# Minibinder changes against a probable nicotinate-nucleotide adenylyltransferase

The target is a probable nicotinate-nucleotide adenylyltransferase from an Opitutae bacterium.

Target sequence: MPCDSTMPSSPDPSIHRIGFLGGTFDPIHQGHVSLALEAANAFSFQRVLLCPAYQAPLRDDQPFFSGEDRLAMVESVAANYSVLQTYDYEIRKQKTCYTFETLQSVQRDYPQSKVFLLIGDDQFIQFDKWKFNQKIMEHFDLLVFNRNQDNSSSEDHCNFPKDKIHFLQNDFFSHSSTEVRNLIKRGLEIKSLLHPSVYNYMKQKQLIPSKAQ

Starting binder: EEPPSDAALALLAARFAAQLASKDPELRRRFLRRFVRAYRRRLKNPSPAARELFSLSDDERVRRGDEYLEKYGPYAPKSRRYRAFFRFALSLLL

Co-folded model of the target and the binder:
């Protein structure tokens, strides 16, 4: 019997630049997809990894969708774009992961790639409070994207090497997972906020309340 | 050197969007055709460069996109006009 592909996906040596976008993706929406594709174009990423976060069950702030459903919805999007790939590390770990640990896993899978951590401008102003922030900056680059109107990242927000911090010139977008979840709870239309694959997944799995249709 | 025309930036942006979406050359070619059709609908008074783009075959558009990549590729991501065209191309993918 031939040996199956039990090895992890061997990195393509032509993949030199990787974007990493972590998030709860509860659910993934068109803003996430547009952002990942814009970043790939602007920074010449051969891959953008979409990594859903795990949250412990039975917590008050647990995600609206299960980790399995969130991962499946991200995969349904990624299958449509050759540059996008789901990264299931945090869901497989079944615990809250520090970003540095996840990025170490990415670097092990892609040992010759330069890895860029994509974070929103709101996260960037808090980045100096992240655990392992200095370790992240020692090994990886940041790509900061616009979530809010004013992304004026002044010198007073930059205690880190400036040659490792990059800014994406993306348009402000209003999509949010919170908005999608609230519309679902109210039985209102969500189709235009979601990738068609995600909407179809939600219908197939009956994740959209039928009484609200 | 003359800056790229809107039509050149539009085609280059569509080429990158197609590349990010698929490795299949036929799907990339079909996307360029869709993009050009949508772009044409947006223009009331197309420039000479846009009219030339509209007259090209699918294979000629692929070749012209490769030429623009070589000529303008280092500078396109920094251009505000390019990014607007890239978002327009993305709207056809999403």
């Amino acid at each position: 019997m031939p040996c199956d592909s039990t090895m992890p996906s061997s990195p393509d040596p032509s993949i030199h630049r990787i974007g990493f976008l972590g998030g709860t993706f509860d659910p993934i929406h068109q803003g996430h997809v547009s952002l990942a594709l814009e970043a790939a174009n602007a920074f010449s990423f051969q891959r953008v990894l979409l990594c859903p976060a795990y949250q412990a069950p039975l917590r008050d702030d647990q995600p609206f969708f299960s980790g399995e459903d969130r991962l499946a919805m991200v995969e349904s999007v990624a299958a449509n774009y050759s540059v996008l790939q789901t990264y299931d590390y945090e869901i497989r770990k079944q615990k809250t992961c520090y970003t540095f640990e996840t990025l170490q896993s990415v670097q092990r899978d892609y040992p010759q790639s330069k890895v860029f951590l994509l974070i929103g401008d709101d996260q960037f102003i808090q980045f100096d409070k992240w655990k392992f922030n200095q370790k992240i900056m020692e090994h990886f680059d940041l790509l900061v994207f616009n979530r809010n109107q004013d992304n004026s990242s002044s010198e007073d927000h930059c205690n880190f090497p400036k040659d490792k911090i990059h800014f994406l010139q993306n348009d402000f977008f209003s999509h949010s997972s919170t908005e999608v979840r609230n519309l679902i709870k109210r039985g209102l239309e969500i189709k235009s906020l979601l990738h068609p694959s995600v909407y179809n997944y939600m219908k197939q799995k009956q994740l959209i309340p039928s009484k609200a249709q | 050197e003359e800056p790229p025309s809107d039509a050149a930036l539009a085609l280059l942006a569509a080429r990158f969007a197609a590349q990010l979406a698929s490795k299949d050359p036929e799907l990339r070619r079909r996307f360029l055709r869709r993009f050009v059709r949508a772009y044409r609908r947006r223009l009331k008074n197309p420039s000479p460069a846009a009219r030339e783009l509209f007259s090209l075959s699918d294979d000629e558009r692929v070749r012209r996109g490769d030429e623009y990549l070589e000529k303008y590729g280092p500078y396109a991501p920094k251009s505000r006009r390019y990014r607007a065209f890239f978002r327009f191309a993305l709207s056809l993918l999403l």

All structures and effects on binding described here are computed predictions, not measurements.

## L20R/L94Q

With L20R/L94Q, the candidate is expected to be a much weaker binder than its parent, the starting design. Binder L20, in helix 1, lies against target L37, A40, N41 and V83, while the terminal L94 covers target V33 and S34. Polar side chains probably suit these largely nonpolar patches poorly, but the candidate cannot be placed reliably. The parent stays.

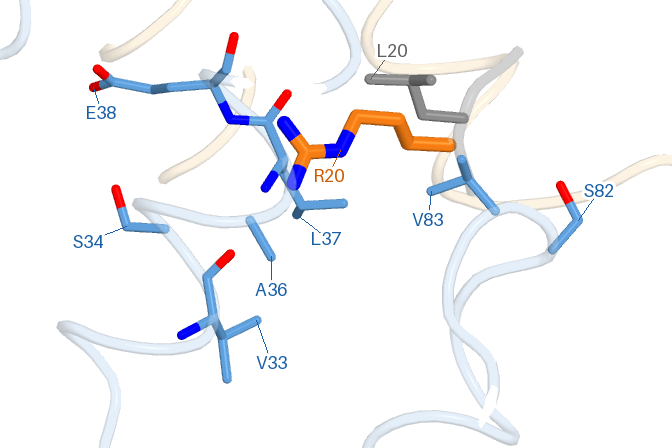
L20R laid onto the parent's pose near target L37, S82 and V83, with the old side chain gray, the new one orange and target residues blue. Dashes in these pictures mark polar contacts in a single prediction; some don't hold up in repeat predictions, and the text doesn't count them.

## F16H/R87Y/L94R

F16H/R87Y/L94R is also expected to give a much weaker binder, and is dropped. In the parent, binder R87 in helix 5 forms salt bridges with target E38 and D171, which tyrosine cannot do. That is a plausible cost, though the binding position is uncertain and the other changes may contribute.

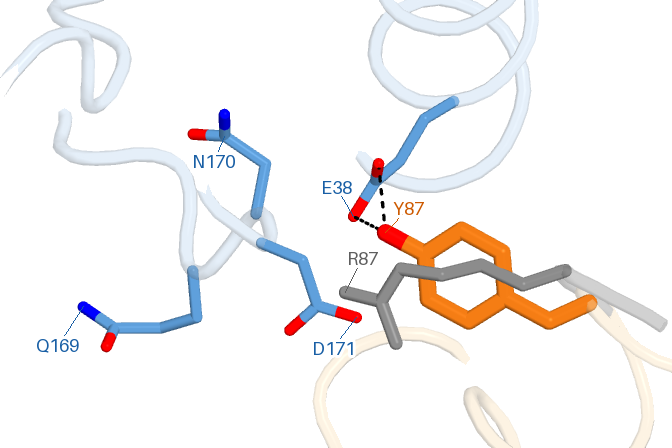
R87Y with target E38, Q169 and D171.

## R83N/F86L/L93W

A much weaker binder is expected from R83N/F86L/L93W, so the parent stands. All three positions are in helix 5: R83 hydrogen-bonds to the backbone of target Q169, F86 covers target L37, E38 and N41, and L93 meets target Y81. The changes shorten the first two side chains and enlarge the third. No dependable pose emerges to show which matters.

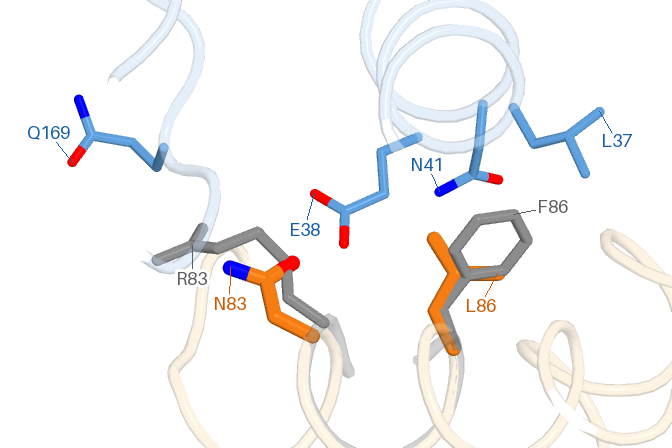
F86L and R83N laid onto the parent's pose, with target L37, E38, N41 and Q169.

## L20K/S22T/P77Y

The L20K/S22T/P77Y candidate is expected to bind much more weakly and is discarded. Binder S22 only grazes target S82, and binder P77 is at the fringe of target N41 and A42. A charge at the largely nonpolar site of binder L20 is the likelier problem, although the docking is too uncertain to tell.

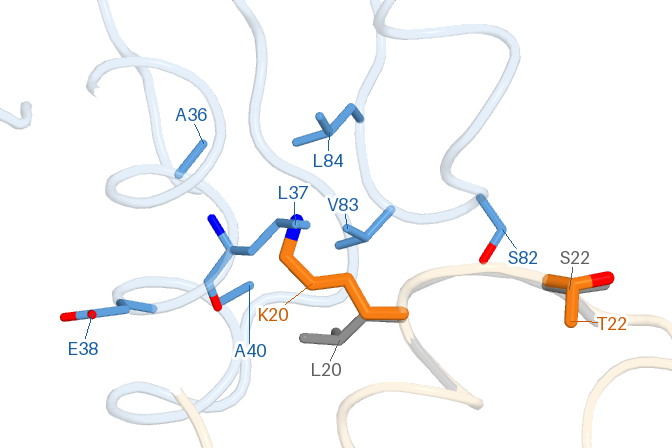
L20K and S22T laid onto the parent's pose, near target L37, A40, S82 and V83.

## F16S

F16S is expected to make a stronger binder and becomes the parent. The phenylalanine in helix 1 rests against target N41, whereas serine hardly reaches it. Less contact does not itself explain a gain, but a large nonpolar ring may be a poor neighbour for this polar amide.

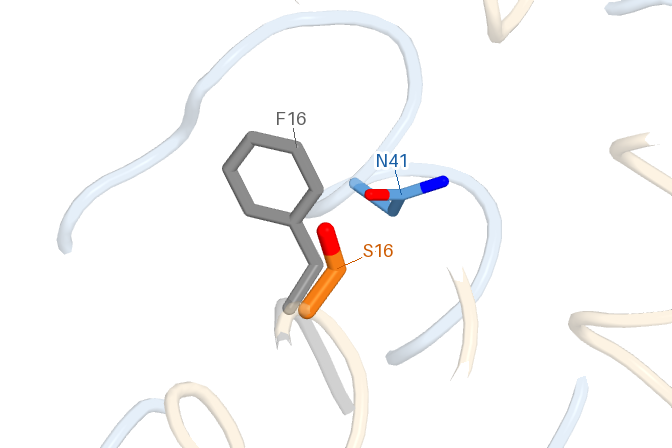
F16S beside target N41.

## L27A/L94R

Adding L27A/L94R yields a candidate expected to be a stronger binder, and both changes carry forward. Binder position 27, in helix 2, has no persistent target contact with either side chain. At the terminus, leucine's contact with target V33 gives way to arginine lying along target Q30 and P196. The longer reach may help, but the two changes are not separated.

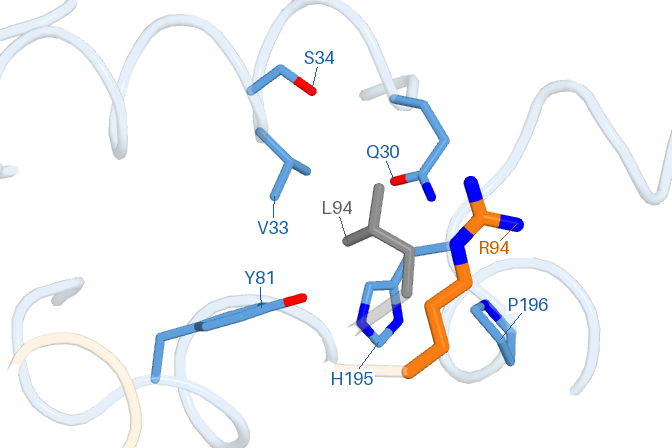
L94R with target Q30, V33 and P196.

## A17L/E70R/R94L

With A17L/E70R/R94L, the expectation is a much stronger binder, and this candidate is the new parent. Binder L17 in helix 1 reaches target L37, a nonpolar contact that alanine does not make. The restored L94 nestles against target V33, S34 and Y81, and its backbone hydrogen-bonds to target Q30. Binder L90 also gains contact with target S34, though binder L20 loses its backbone-to-backbone bond with target S82.

Position 70, in helix 4, makes no lasting target contact before or after. Better nonpolar packing may explain the gain, but no single change can be credited.

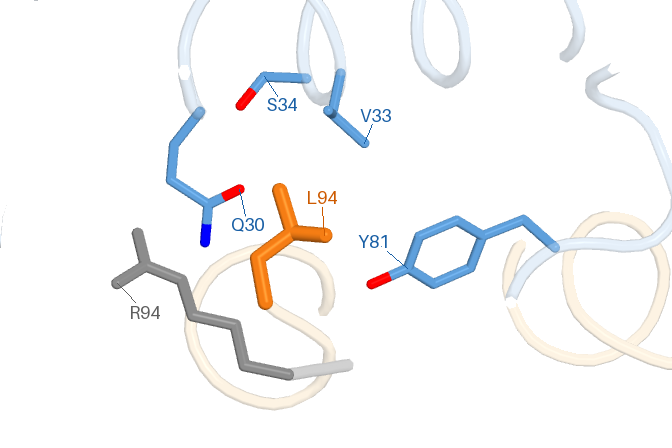
R94L with target Q30, V33, S34 and Y81, the old binder laid onto the new pose.

## Y82L/L93S

Y82L/L93S is expected to be a much weaker binder and is not kept. Binder Y82, in helix 5, both touches and hydrogen-bonds to target N41; leucine does neither. Binder S93 trades packing against target Y81 for a hydrogen bond to it, which apparently does not compensate. The contact between binder L17 and target L37 also disappears.

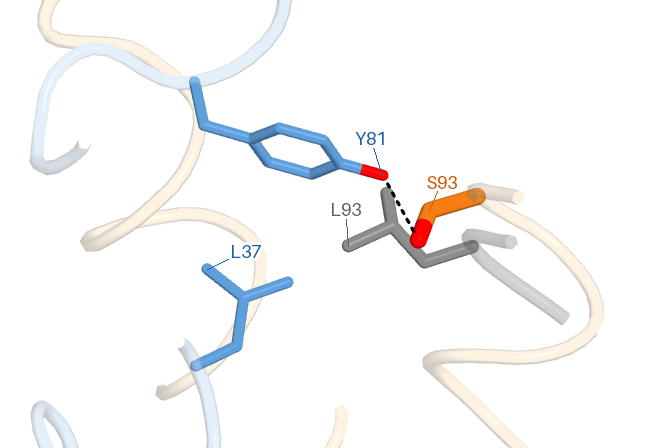
L93S with target L37 and Y81.

## L20W

On its own, L20W is expected to produce a much weaker binder, leaving the parent in place. Tryptophan retains the contacts with target A40, N41 and V83 and adds target L37. However, binder L17 loses L37, and binder A21 loses its backbone bond with target S82. The large ring probably displaces its neighbours.

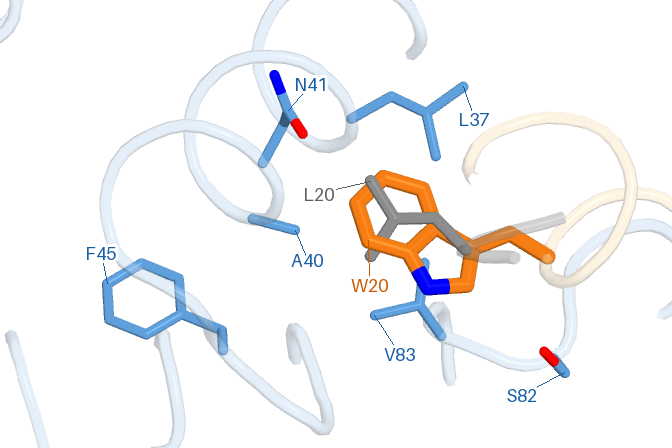
L20W among target L37, A40, N41 and V83.

## L20I/A21G

Much weaker binding is expected for L20I/A21G, which is set aside. Isoleucine touches target L37 and V83 but gives up target A40 and N41. Glycine loses the backbone bond from binder A21 to target S82, and binder L17 leaves target L37. Either isoleucine's branching or glycine's flexibility could unsettle the end of helix 1.

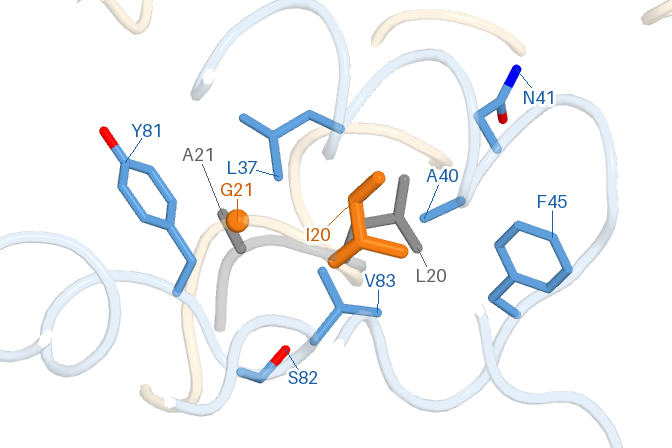
L20I and A21G with target L37, A40, N41, S82 and V83.

## A21L

The A21L candidate is expected to be a weaker binder and is not adopted. Leucine keeps the backbone bond with target S82 and reaches target Y81, but binder L93 loses that same tyrosine. Binder L17 and K23 also lose target L37 and S82, respectively. The extra bulk seems to cost more contact than it adds.

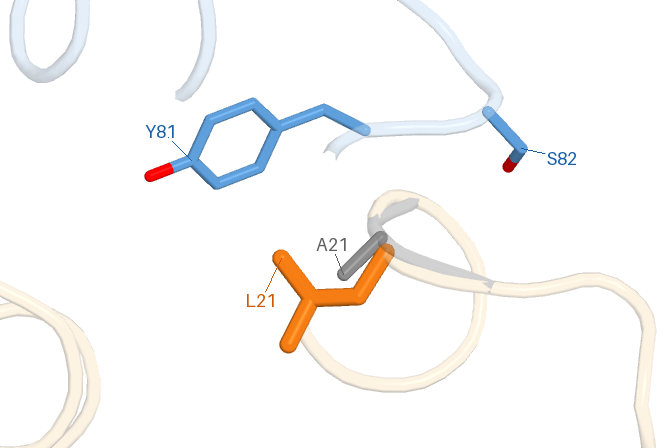
A21L with target Y81 and S82.

## S16K/F86W

For S16K/F86W, the expected result is a much weaker binder, so the parent remains. Lysine leans on target N41, and tryptophan covers target L37, E38 and N41 as phenylalanine does. Elsewhere, binder R83 lets go of target Q169 and binder L17 of target L37. Two larger side chains around N41 may crowd the interface.

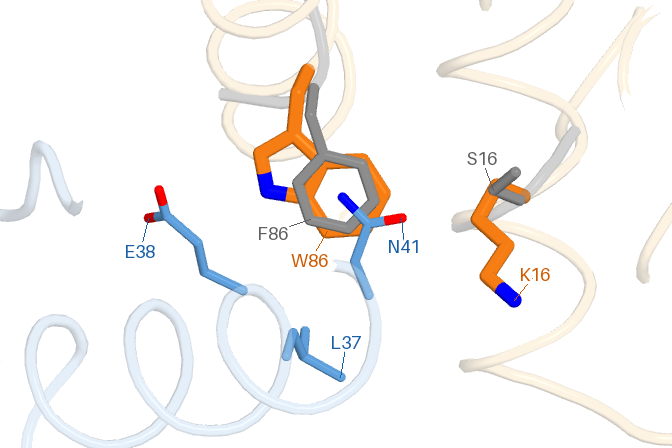
F86W and S16K with target L37, E38 and N41.

## F86H

F86H alone is expected to make a much weaker binder and is dropped. Histidine still meets target E38 and N41 but loses target L37, while binder L90 loses target S34. A smaller, more polar ring probably cannot replace phenylalanine against the target's leucine.

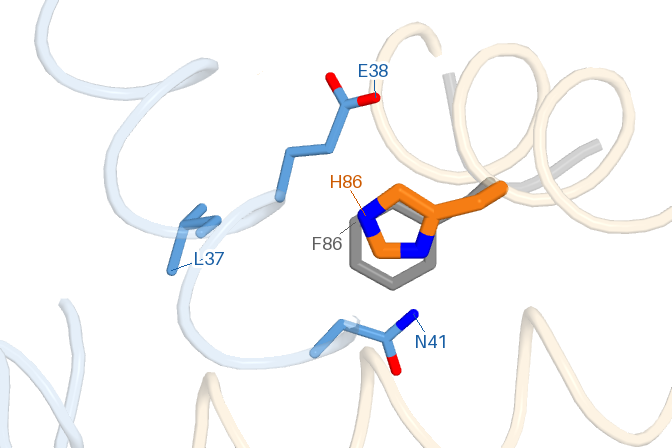
F86H with target L37, E38 and N41.

## S16A/Y82N/F86G

Combining S16A/Y82N/F86G gives what is expected to be a much weaker binder, and the parent is retained. The changes remove both aromatic rings that the binder sets against target N41, and glycine tends to destabilize helices. Either could matter, but the candidate has no trustworthy bound position.

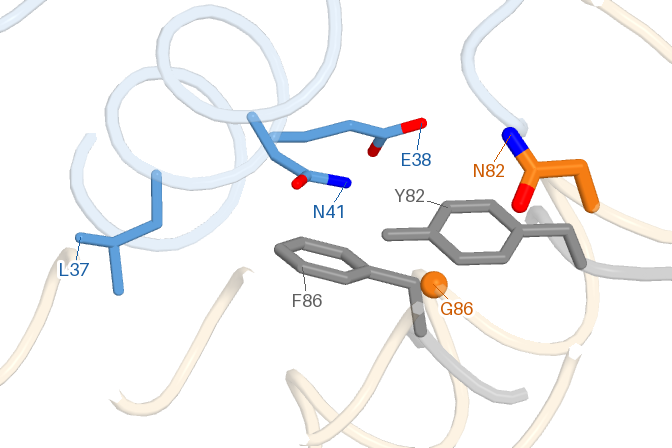
F86G and Y82N with target L37, E38 and N41.

## L94A

With L94A, a weaker binder is expected, so leucine stays. Alanine only brushes target Q30, losing both the hydrogen bond to it and the packing against target V33, S34 and Y81. The terminal residue seems to need more reach than a methyl group provides.

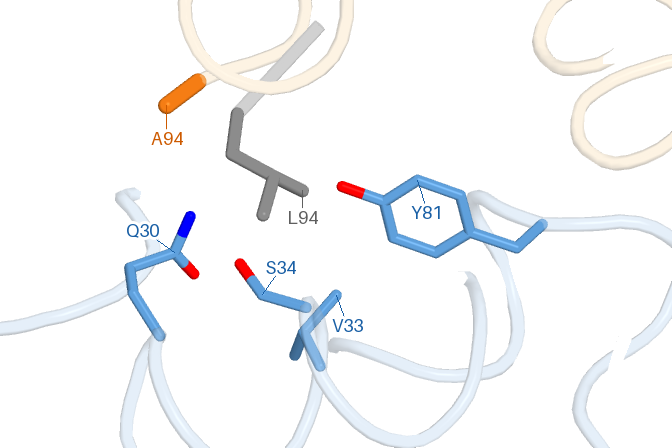
L94A with target Q30, V33, S34 and Y81.

## L20F

L20F is expected to be a much weaker binder and is not carried forward. Phenylalanine keeps leucine's contacts with target A40, N41 and V83. Yet binder L17 loses target L37, and binder A21 and R83 lose their hydrogen bonds to target S82 and Q169. As with tryptophan, the ring appears to fit at its neighbours' expense.

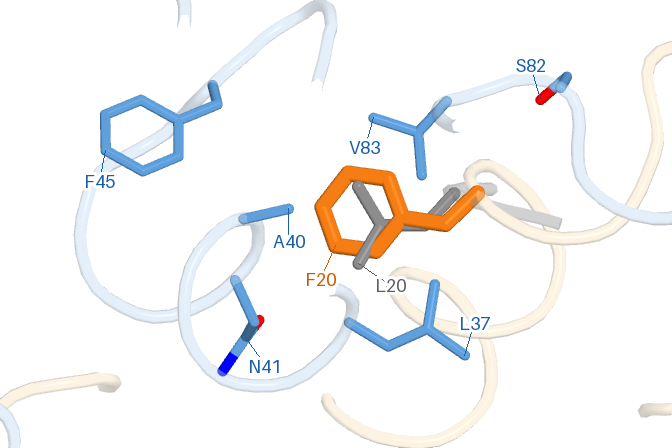
L20F with target L37, A40, N41, S82 and V83.

## R83Y

The single change R83Y is expected to leave a much weaker binder, and the parent is kept. Arginine lies along target Q169 and hydrogen-bonds to its backbone, whereas tyrosine settles against target A42. New backbone bonds from binder Q19 and L20 to target S82 do not appear to offset the loss of this long, flexible donor.

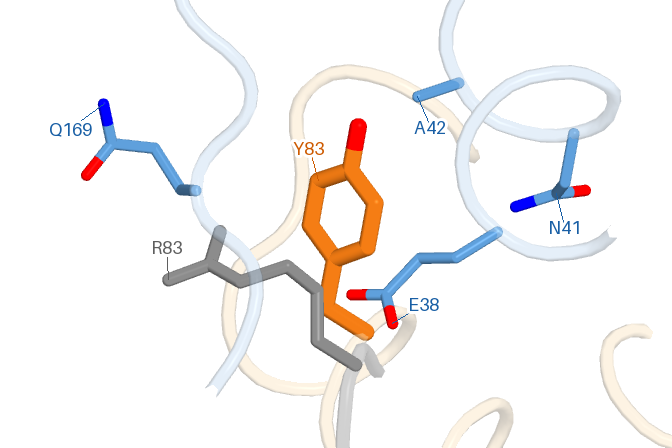
R83Y with target E38, N41, A42 and Q169.

## S16N/Y82T/L90V

S16N/Y82T/L90V is expected to give a weaker binder and is not kept. Binder N16, like serine, scarcely contacts target N41, and binder V90 preserves the contacts with target S34 and L37. Binder T82 loses tyrosine's packing and hydrogen bond at N41, and binder L94 loses target Y81. The missing tyrosine is a plausible cause, though it is not isolated.

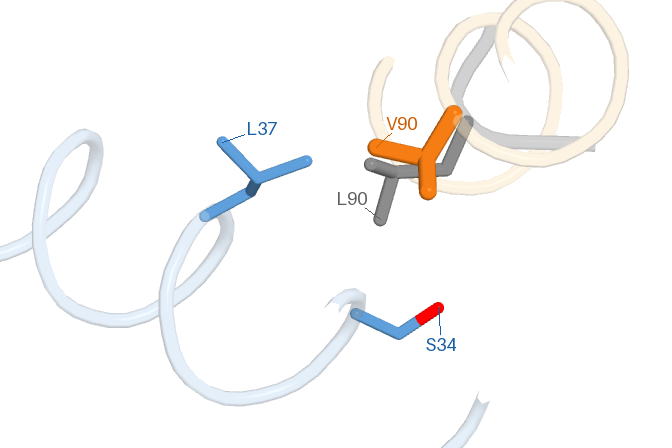
L90V with target S34 and L37.

## The resulting design

The best design is the A17L/E70R/R94L candidate, which differs from the start by F16S/A17L/L27A/E70R. It is expected to be a much stronger binder than the starting design, and its interface is predicted with confidence.

Final binder: EEPPSDAALALLAARSLAQLASKDPEARRRFLRRFVRAYRRRLKNPSPAARELFSLSDDERVRRGDEYLRKYGPYAPKSRRYRAFFRFALSLLL

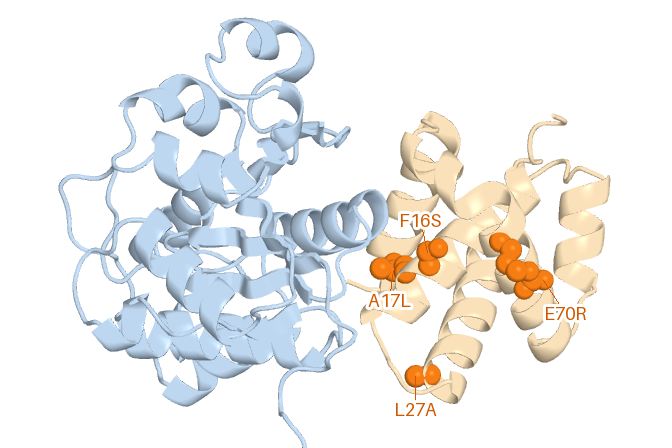
The final complex, with the target pale blue, the binder pale orange and side chains that differ from the start as orange spheres.

## What the target wants

The predictions favor close-fitting nonpolar side chains along the target helix from V33 to N41. Binder L17, F86 and L90 share target L37, binder L20 sits against target A40, N41 and V83, and binder L93 and L94 meet target Y81. Position 94 does better as leucine than alanine, although arginine appears in one improved candidate.

Polar contacts surround this patch. The backbone of binder L20 and A21 bonds to target S82 and V83, and binder Y82 hydrogen-bonds to target N41. Binder R83 reaches the backbone of target Q169, while binder R87 pairs with target E38 and D171. At binder position 16, serine is favored over phenylalanine.

The clearest things to avoid, each predicted to weaken binding on its own, are aromatic rings at binder position 20, leucine at 21, tyrosine at 83, histidine at 86 and alanine at 94. Candidates that put a charge at 20 or replace binder Y82 or R87 also fare worse, though always alongside other changes. Added bulk often comes with the loss of binder L17's contact with target L37, so a new contact is best judged by what its neighbours keep.